Interviewer: The target is a thioesterase from Minwuia: MNRPEGLPDLTDRAGYPHWMTDRIRFSDTDMANHVNNVAYAAYAETGRLDLMRRHIHPLCGPGERFIAASVTVNFLRETHYPGEVEIGTRIARIGRTSMTVGQGIFKDGVCVATATGTVVFLDANGPIPLNDTILAEARKWTGG

The starting nanobody, numbered sequentially along its chain, is: EVQLVESGGGLVQAGGSLRLSCVASGIVDSLDWMAWYRQPPGNERDWVATIIDDITVYADSVKGRFTVSRDNAKNTLYLQMNSLEPEDTATYYCWDHDREIWGQGTLVTVSS

Folding the sequences together gives this model.
Amino acid sequence: MNRPEGLPDLTDRAGYPHWMTDRIRFSDTDMANHVNNVAYAAYAETGRLDLMRRHIHPLCGPGERFIAASVTVNFLRETHYPGEVEIGTRIARIGRTSMTVGQGIFKDGVCVATATGTVVFLDANGPIPLNDTILAEARKWTGG
Amino acid sequence: EVQLVESGGGLVQAGGSLRLSCVASGIVDSLDWMAWYRQPPGNERDWVATIIDDITVYADSVKGRFTVSRDNAKNTLYLQMNSLEPEDTATYYCWDHDREIWGQGTLVTVSS
């Protein structure tokens, strides 16, 4: 493994195979009517968990699970109440025991934030290789 | 032909810190998937921490207190153990997943 591939462009709306919509709540904003950092992380988490819980987690065998190893959120543009965000989610990288979930958060077609989350597949004895069933499903969610 | 040798174990008081080392001898081209396990007296070997490439993962019982790291130039795996508790008393083993080899172990005793 000489050089890891970089992540795809998470700001590119066309790359995402999975989408959710979430509502911007007034409580998501600070005193200047800007959506705060915690809200962006929550939007990203909602999209990531929806993909993982619906499509990936059910493929785990007894005692097998995924845990989050890291989460990163990049804030690109301010956005405001009211309105909705669209959350694009994809599996941006597939490793031996891990996957990196990549996301874009969009308001009115403009990417306002991106996020990545690395999840690790393990059992009681630590990390284990992704099985063929999980790999096959994950590949459906890598996008374009 | 590759051998793992742990060191750095010993007696330490509760609340103390200790750093374990695991040196890989021989011709080593990579240590991509390495782990620490521990065996408490009279018990089975439990997973502690793993480092795979640039990702670290910890058992719940040690998360926040232990840090695994690797120095590829020295072919050495480390386990930094902070805020030690009597329950951390065990023989600590390093493991190389890709070569399927264990070290000999180093004993850590945490007194109250």
């Amino acid at each position: 493994m000489n050089r890891p591939e970089g992540l795809p462009d998470l700001t590119d709306r066309a790359g995402y195979p999975h989408w959710m919509t979430d509502r911007i709540r007034f409580s998501d904003t600070d005193m200047a009517n800007h959506v705060n950092n915690v809200a962006y992380a929550a939007y990203a988490e909602t999209g990531r968990l929806d993909l993982m819980r619906r499509h990936i987690h059910p493929l785990c065998g007894p005692g097998e699970r995924f845990i989050a190893a890291s989460v990163t959120v990049n804030f690109l543009r301010e956005t405001h109440y009211p309105g909705e965000v669209e959350i694009g989610t994809r599996i941006a990288r597939i490793g031996r025991t891990s996957m990196t979930v990549g996301q874009g958060i969009f308001k009115d077609g403009v990417c306002v934030a991106t996020a990545t989350g690395t999840v690790v597949f393990l059992d009681a004895n630590g990390p284990i290789p992704l099985n063929d069933t999980i790999l096959a499903e994950a590949r459906k969610w890598t996008g374009g | 032909e590759v051998q793992l040798v742990e060191s750095g174990g010993g007696l330490v008081q509760a609340g103390g810190s200790l750093r374990l080392s695991c040196v890989a001898s021989g011709i080593v081209d990579s240590l991509d998937w390495m782990a620490w396990y521990r065996q408490p007296p009279g018990n089975e070997r439990d997973w502690v921490a793993t480092i795979i490439d640039d990702i670290t993962v910890y058992a719940d019982s040690v998360k926040g207190r232990f840090t695994v790291s690797r120095d590829n130039a020295k072919n050495t795996l480390y386990l930094q153990m902070n805020s030690l508790e009597p329950e951390d008393t065990a023989t600590y083993y390093c493991w190389d997943h890709d070569r399927e080899i264990w070290g000999q172990g180093t004993l850590v005793t945490v007194s109250s």

Designer: Every structure and binding outcome here is computed, not measured.

Interviewer: Is the W33→Y + I55→V variant worth pursuing for binding?

Designer: No, it is predicted to bind worse. In the starting design, W33 in CDR1 lies against target R96, T97 and P127 through P129, while I55 in CDR2 meets target T118. Both replacements are smaller and may cover less surface, but the variant cannot be placed reliably. The starting design remains the running best.

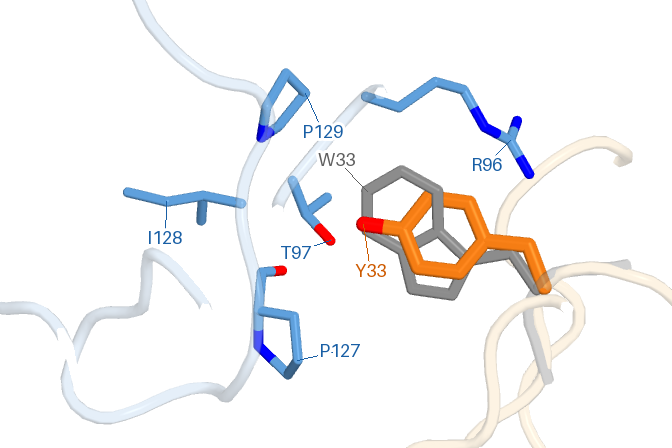
W33→Y overlaid on the earlier pose near target R96, T97 and P127, with the old side chain gray, the new one orange and target residues blue. Throughout, dashed lines are the polar contacts of just the one model drawn; the discussion ignores those that don't recur across predictions.

Interviewer: How does W33→F + V57→I affect recognition of the target?

Designer: Predicted recognition suffers badly. Phenylalanine offers a smaller ring than tryptophan, and isoleucine adds bulk where V57 in CDR2 meets target I67, V120 and P127. Either could spoil the fit, though no dependable pose emerges to show it.

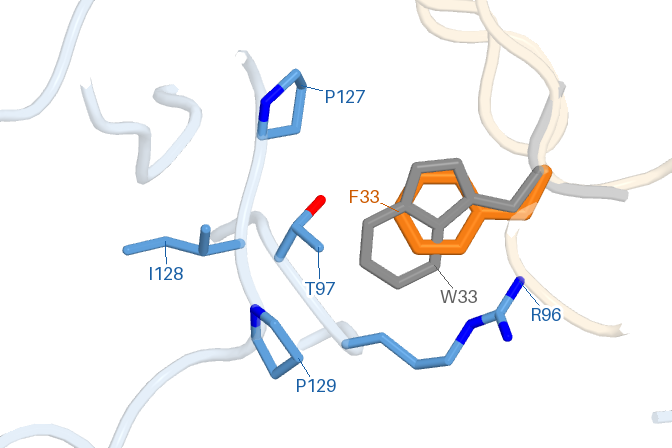
W33→F overlaid on the earlier pose near target R96, T97 and P127.

Interviewer: Where does I55→L + D98→L stand relative to the running best?

Designer: Far behind in predicted binding, with an uncertain pose. D98 in CDR3 forms a salt bridge with target R96, which leucine cannot do. The branching also changes at binder position 55, so the blame cannot be assigned.

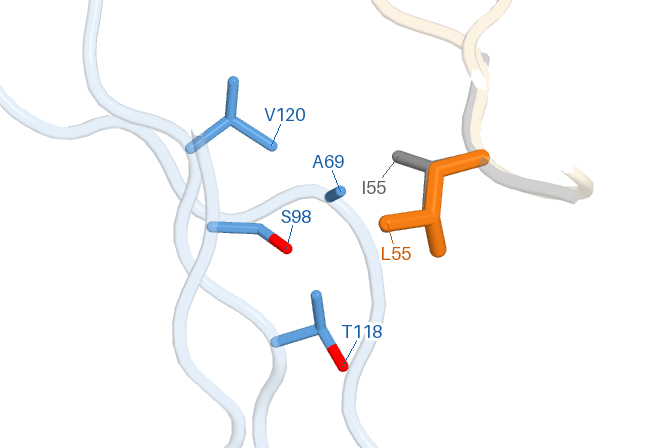
I55→L overlaid on the earlier pose near target A69, T118 and V120.

Interviewer: Is W33→E + D53→E predicted to be the better binder?

Designer: Yes, and it becomes the running best. The pose shifts, and E33 trades the ring's packing for hydrogen bonds to the backbone of target R96 and T97 and to the T97 and S98 side chains. It also forms a salt bridge with target R93, as does E53 in CDR2, where the shorter aspartate has no steady partner. Framework Y37 loses its hydrogen bond to target N125, but acids seem well suited to this arginine-bearing, polar patch.

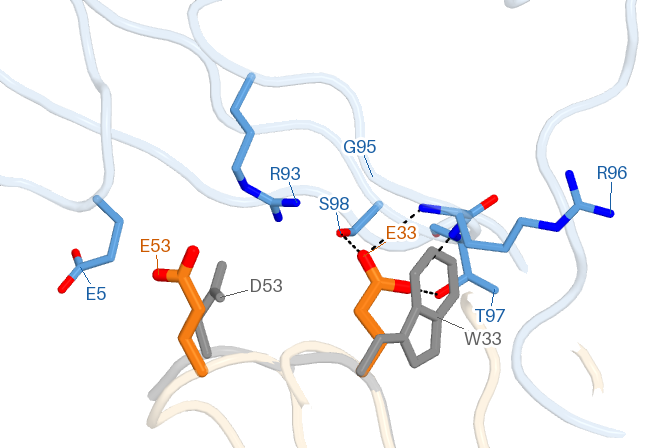
W33→E + D53→E near target R93, R96, T97 and S98, with the old binder overlaid on the new pose.

Interviewer: I'm thinking about I55→V + E100→D. Worth it?

Designer: Probably not; binding is predicted to fall sharply. I55 now rests on target A69, S70 and T118, and E100 in CDR3 pairs with target R96. Each substitution removes a carbon, so lost reach is plausible, but the pose is too uncertain to tell.

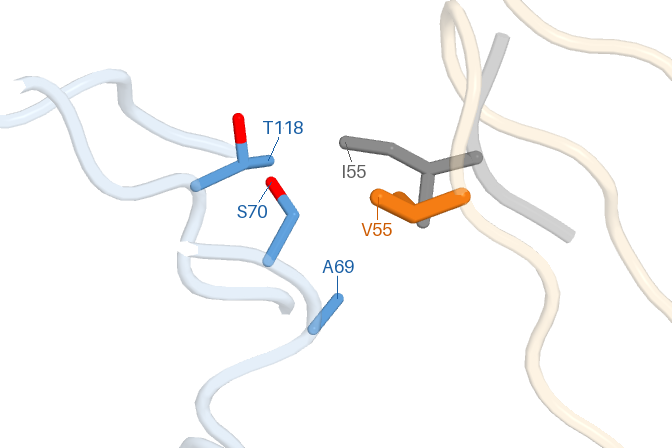
I55→V beside target A69, S70 and T118.

Interviewer: What's the effect of E33→T + I55→Q on binding?

Designer: Negative, and strongly so in the prediction. Threonine lacks the charge and length behind E33's hydrogen bonds, while glutamine puts a flexible amide where I55 provides hydrophobic contact. The variant finds no convincing placement.

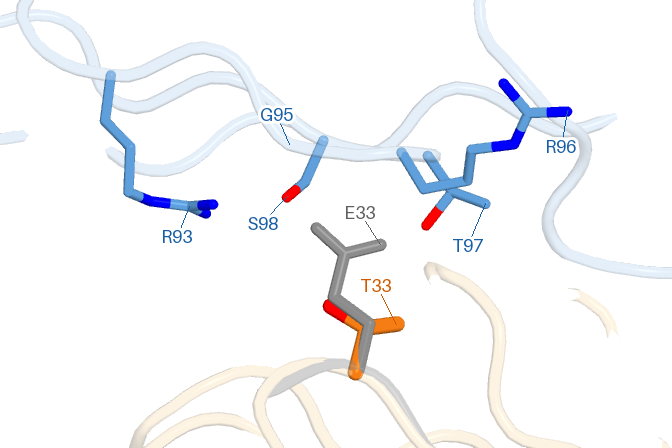
E33→T overlaid on the earlier pose near target R93, R96, T97 and S98.

Interviewer: Is T50→G + I52→T worth pursuing?

Designer: No, it is expected to bind far worse. In CDR2, T50 touches target P127, and I52 covers target S98 and V120. Shrinking both could leave gaps, an inference with no reliable pose to support it.

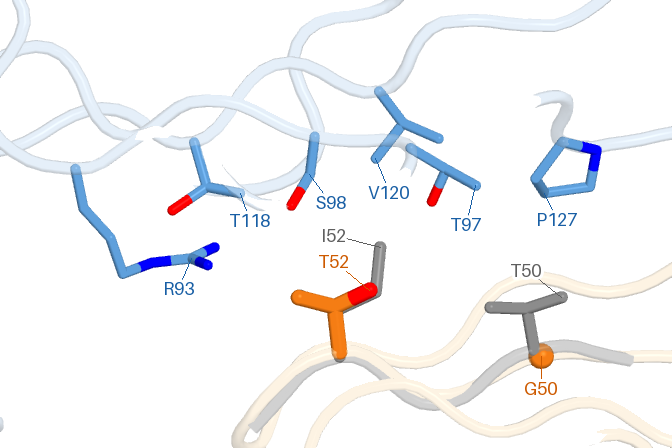
T50→G + I52→T overlaid on the earlier pose near target S98, V120 and P127.

Interviewer: Help me understand what E53→L + H97→R does to recognition.

Designer: Modelled recognition suffers. L53 loses the salt bridge to target R93 and finds no lasting replacement. In CDR3, H97 sits against target R96, T97 and P127; arginine keeps the R96 contact and hydrogen-bonds to the P127 backbone. Binder Y37 regains its bond to target N125, but E33 loses its bonds to the target backbone. Removing an acid and adding a base probably suits this positive patch poorly.

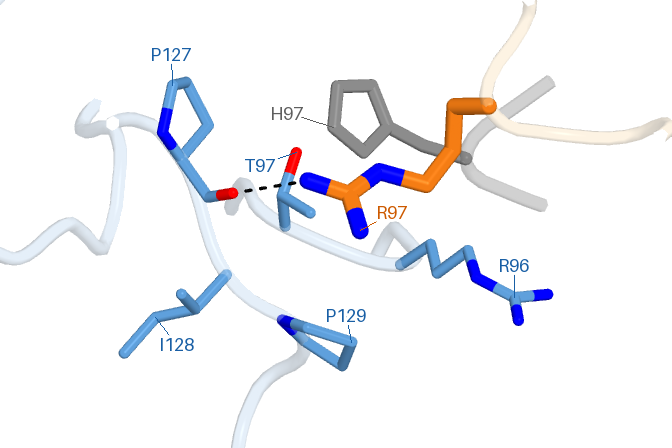
H97→R beside target R96, T97 and P127.

Interviewer: Where does I52→Y + I55→H stand against the running best?

Designer: Far ahead in predicted binding, so both carry forward. Y52 keeps isoleucine's contacts with target S98 and V120 and adds a hydrogen bond to target T97. H55 stays against target A69 and S70, giving up T118 but bonding to the A69 backbone. Binder D54 also gains a hydrogen bond to target S70. Combining packing with polar contacts likely helps, though the two substitutions cannot be credited separately.

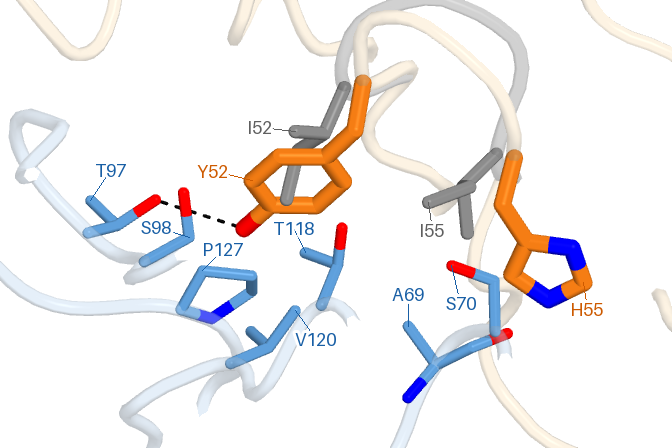
I52→Y + I55→H beside target A69, S70, T97, S98 and V120.

Interviewer: Is D32→E + Y52→L predicted to bind better?

Designer: No, predicted worse. Neither acid at CDR1 position 32 engages the target steadily. L52 retains target S98 but loses V120 and the T97 hydrogen bond. Nearby, binder H55 switches its bond from target A69 to S70, and D54 loses its own to S70. The contacts point toward the missing tyrosine, without isolating it.

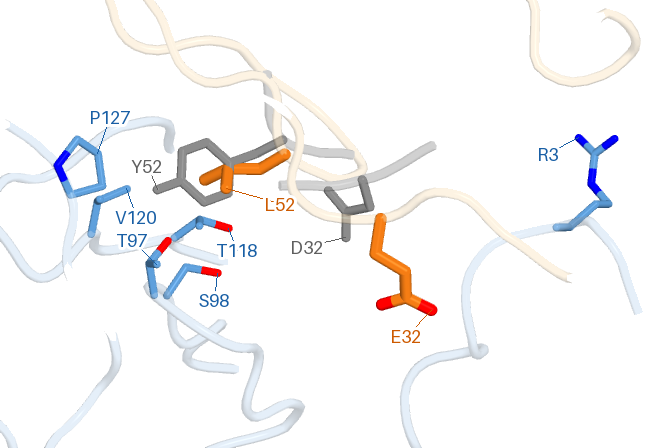
D32→E + Y52→L with target R3, T97, S98 and V120.

Interviewer: How about E33→W + D98→Y? Worth it?

Designer: Probably not; a large drop in binding is predicted. The binder adopts a different pose, with W33 against target H57 and P58 and the E33 hydrogen bonds gone. D98 only grazes target R96 in the running best, and Y98 finds no steady partner. Tryptophan is tolerated at position 33 in the starting design, but this pose seems to rely on glutamate.

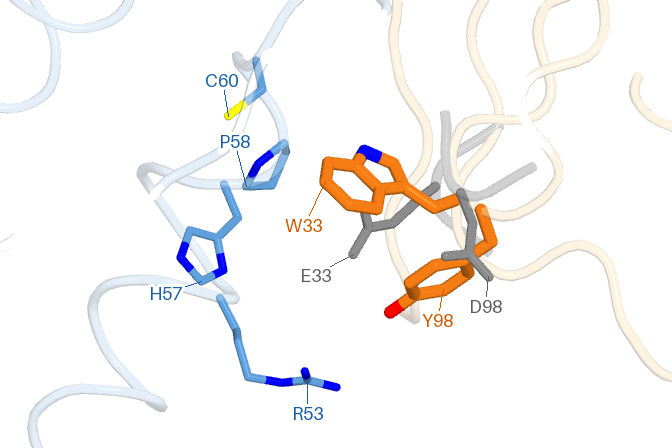
E33→W + D98→Y near target H57 and P58, with the old binder overlaid on the new pose.

Interviewer: What's the effect of H55→T + D98→W?

Designer: Positive, by prediction, making this the running best. Where aspartate makes little contact, W98 spreads across target M1, P4, G95 and R96, a surface that plausibly suits a broad ring. T55 gives up the backbone hydrogen bond to target A69 but stays against A69 and S70, and binder D54 gains a bond to target T118. Either substitution could contribute.

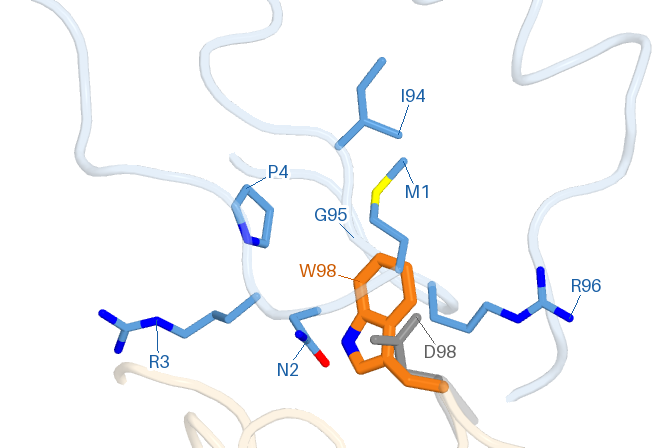
D98→W beside target M1, P4, G95 and R96.

Interviewer: Is E33→S + W98→Q worth pursuing?

Designer: No, its computed binding is far worse, and its placement is unresolved. Serine is probably too short to reproduce E33's bonds to target R96, T97 and S98, and glutamine lacks the broad face that W98 presents to the target's N-terminus.

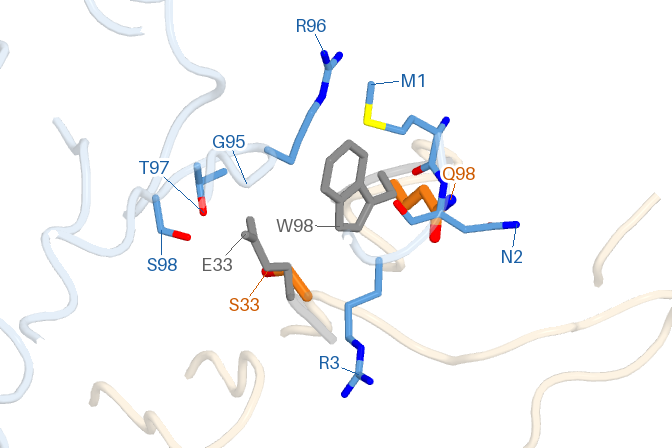
E33→S + W98→Q overlaid on the earlier pose near target M1, G95, R96 and T97.

Interviewer: What does E33→W + E53→D do to recognition?

Designer: Predicted recognition suffers greatly. Restoring these starting residues sends the binder into another pose. W33 touches target C60, and binder D53 pairs with target R53 instead of R93. This supports the idea that the glutamates, singly or together, hold the binder at its site.

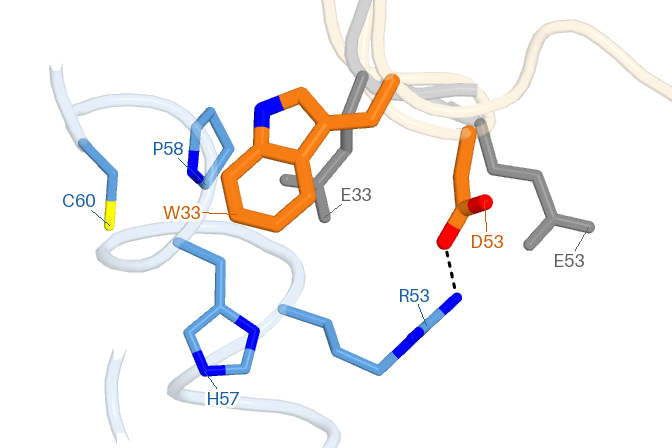
E33→W + E53→D near target R53 and C60, with the old binder overlaid on the new pose.

Interviewer: Where does T55→N + E100→H stand?

Designer: Far behind the running best in predicted binding. Histidine cannot replace E100's negative charge opposite target R96, and asparagine changes the shape presented to target A69 and S70. Without a trustworthy pose, their effects remain unclear.

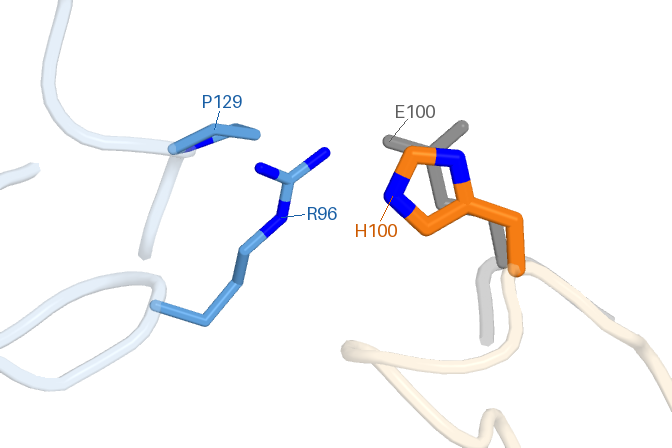
E100→H overlaid on the earlier pose near target R96 and P129.

Interviewer: Is E33→Y + R99→Q predicted to be the better binder?

Designer: No, predicted far worse, with no well-defined placement. R99 in CDR3 has no steady target contact, so suspicion falls on exchanging E33's hydrogen-bonding carboxylate for a bulky ring. An indirect role for R99 remains possible.

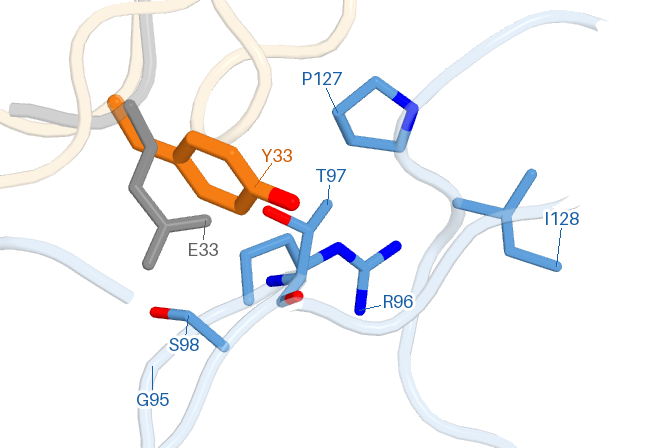
E33→Y overlaid on the earlier pose near target R96, T97 and S98.

Interviewer: I'm considering D29→W + Y52→M. Worth it?

Designer: Probably not; binding is expected to fall steeply. In CDR1, D29 brushes target R3, and W29 merely brushes M1. M52 keeps the contacts with target S98 and V120 but cannot supply tyrosine's hydrogen bond to T97. That loss may matter, though the contacts don't fully explain so large a drop.

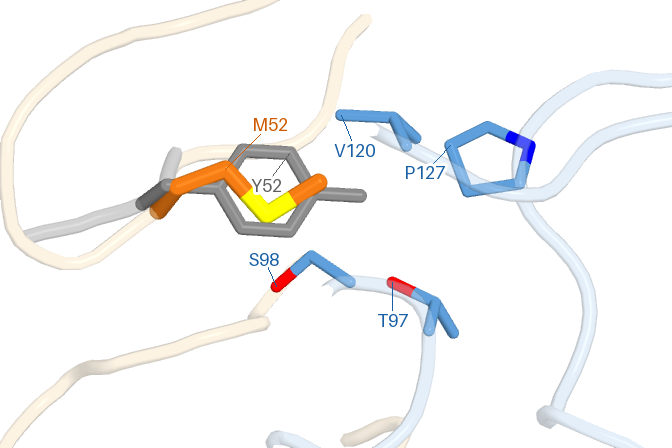
Y52→M beside target T97, S98 and V120.

Interviewer: Which design is best overall?

Designer: The one carrying W33→E + I52→Y + D53→E + I55→T + D98→W. It is predicted to bind far better than the start, with a confidently modelled interface.

Its sequence is: EVQLVESGGGLVQAGGSLRLSCVASGIVDSLDEMAWYRQPPGNERDWVATIYEDTTVYADSVKGRFTVSRDNAKNTLYLQMNSLEPEDTATYYCWDHWREIWGQGTLVTVSS

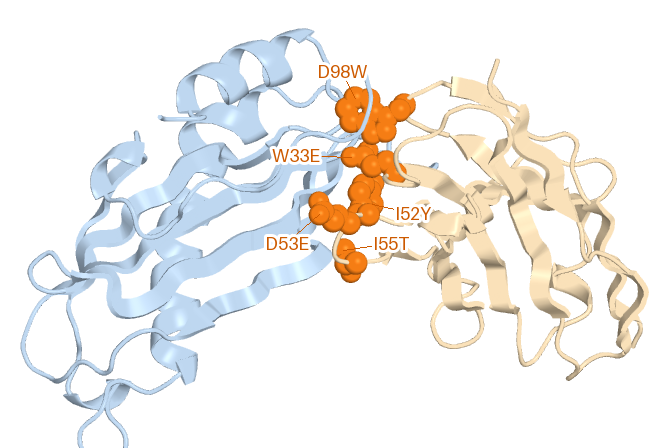
The final complex, with the target pale blue, the binder pale orange and side chains that differ from the start as orange spheres.

Interviewer: What does this target want from a binder?

Designer: The predictions favor glutamate at binder position 33, bonding to the target's R96–S98 stretch, with E53 and E100 facing target R93 and R96. They favor tyrosine at 52, which both covers target V120 and bonds to T97, and tryptophan at 98 against target M1, P4, G95 and R96. Binder D54 bonds to target S70 and T118, while threonine or histidine at 55 fits against A69 and S70. Binder W47 and H97 flank target P127.

In this pose, the predictions argue against shortening or neutralizing those glutamates, putting rings or small hydroxyl residues at 33, or giving up the tyrosine at 52. Every variant changes two positions, so each individual preference remains an inference.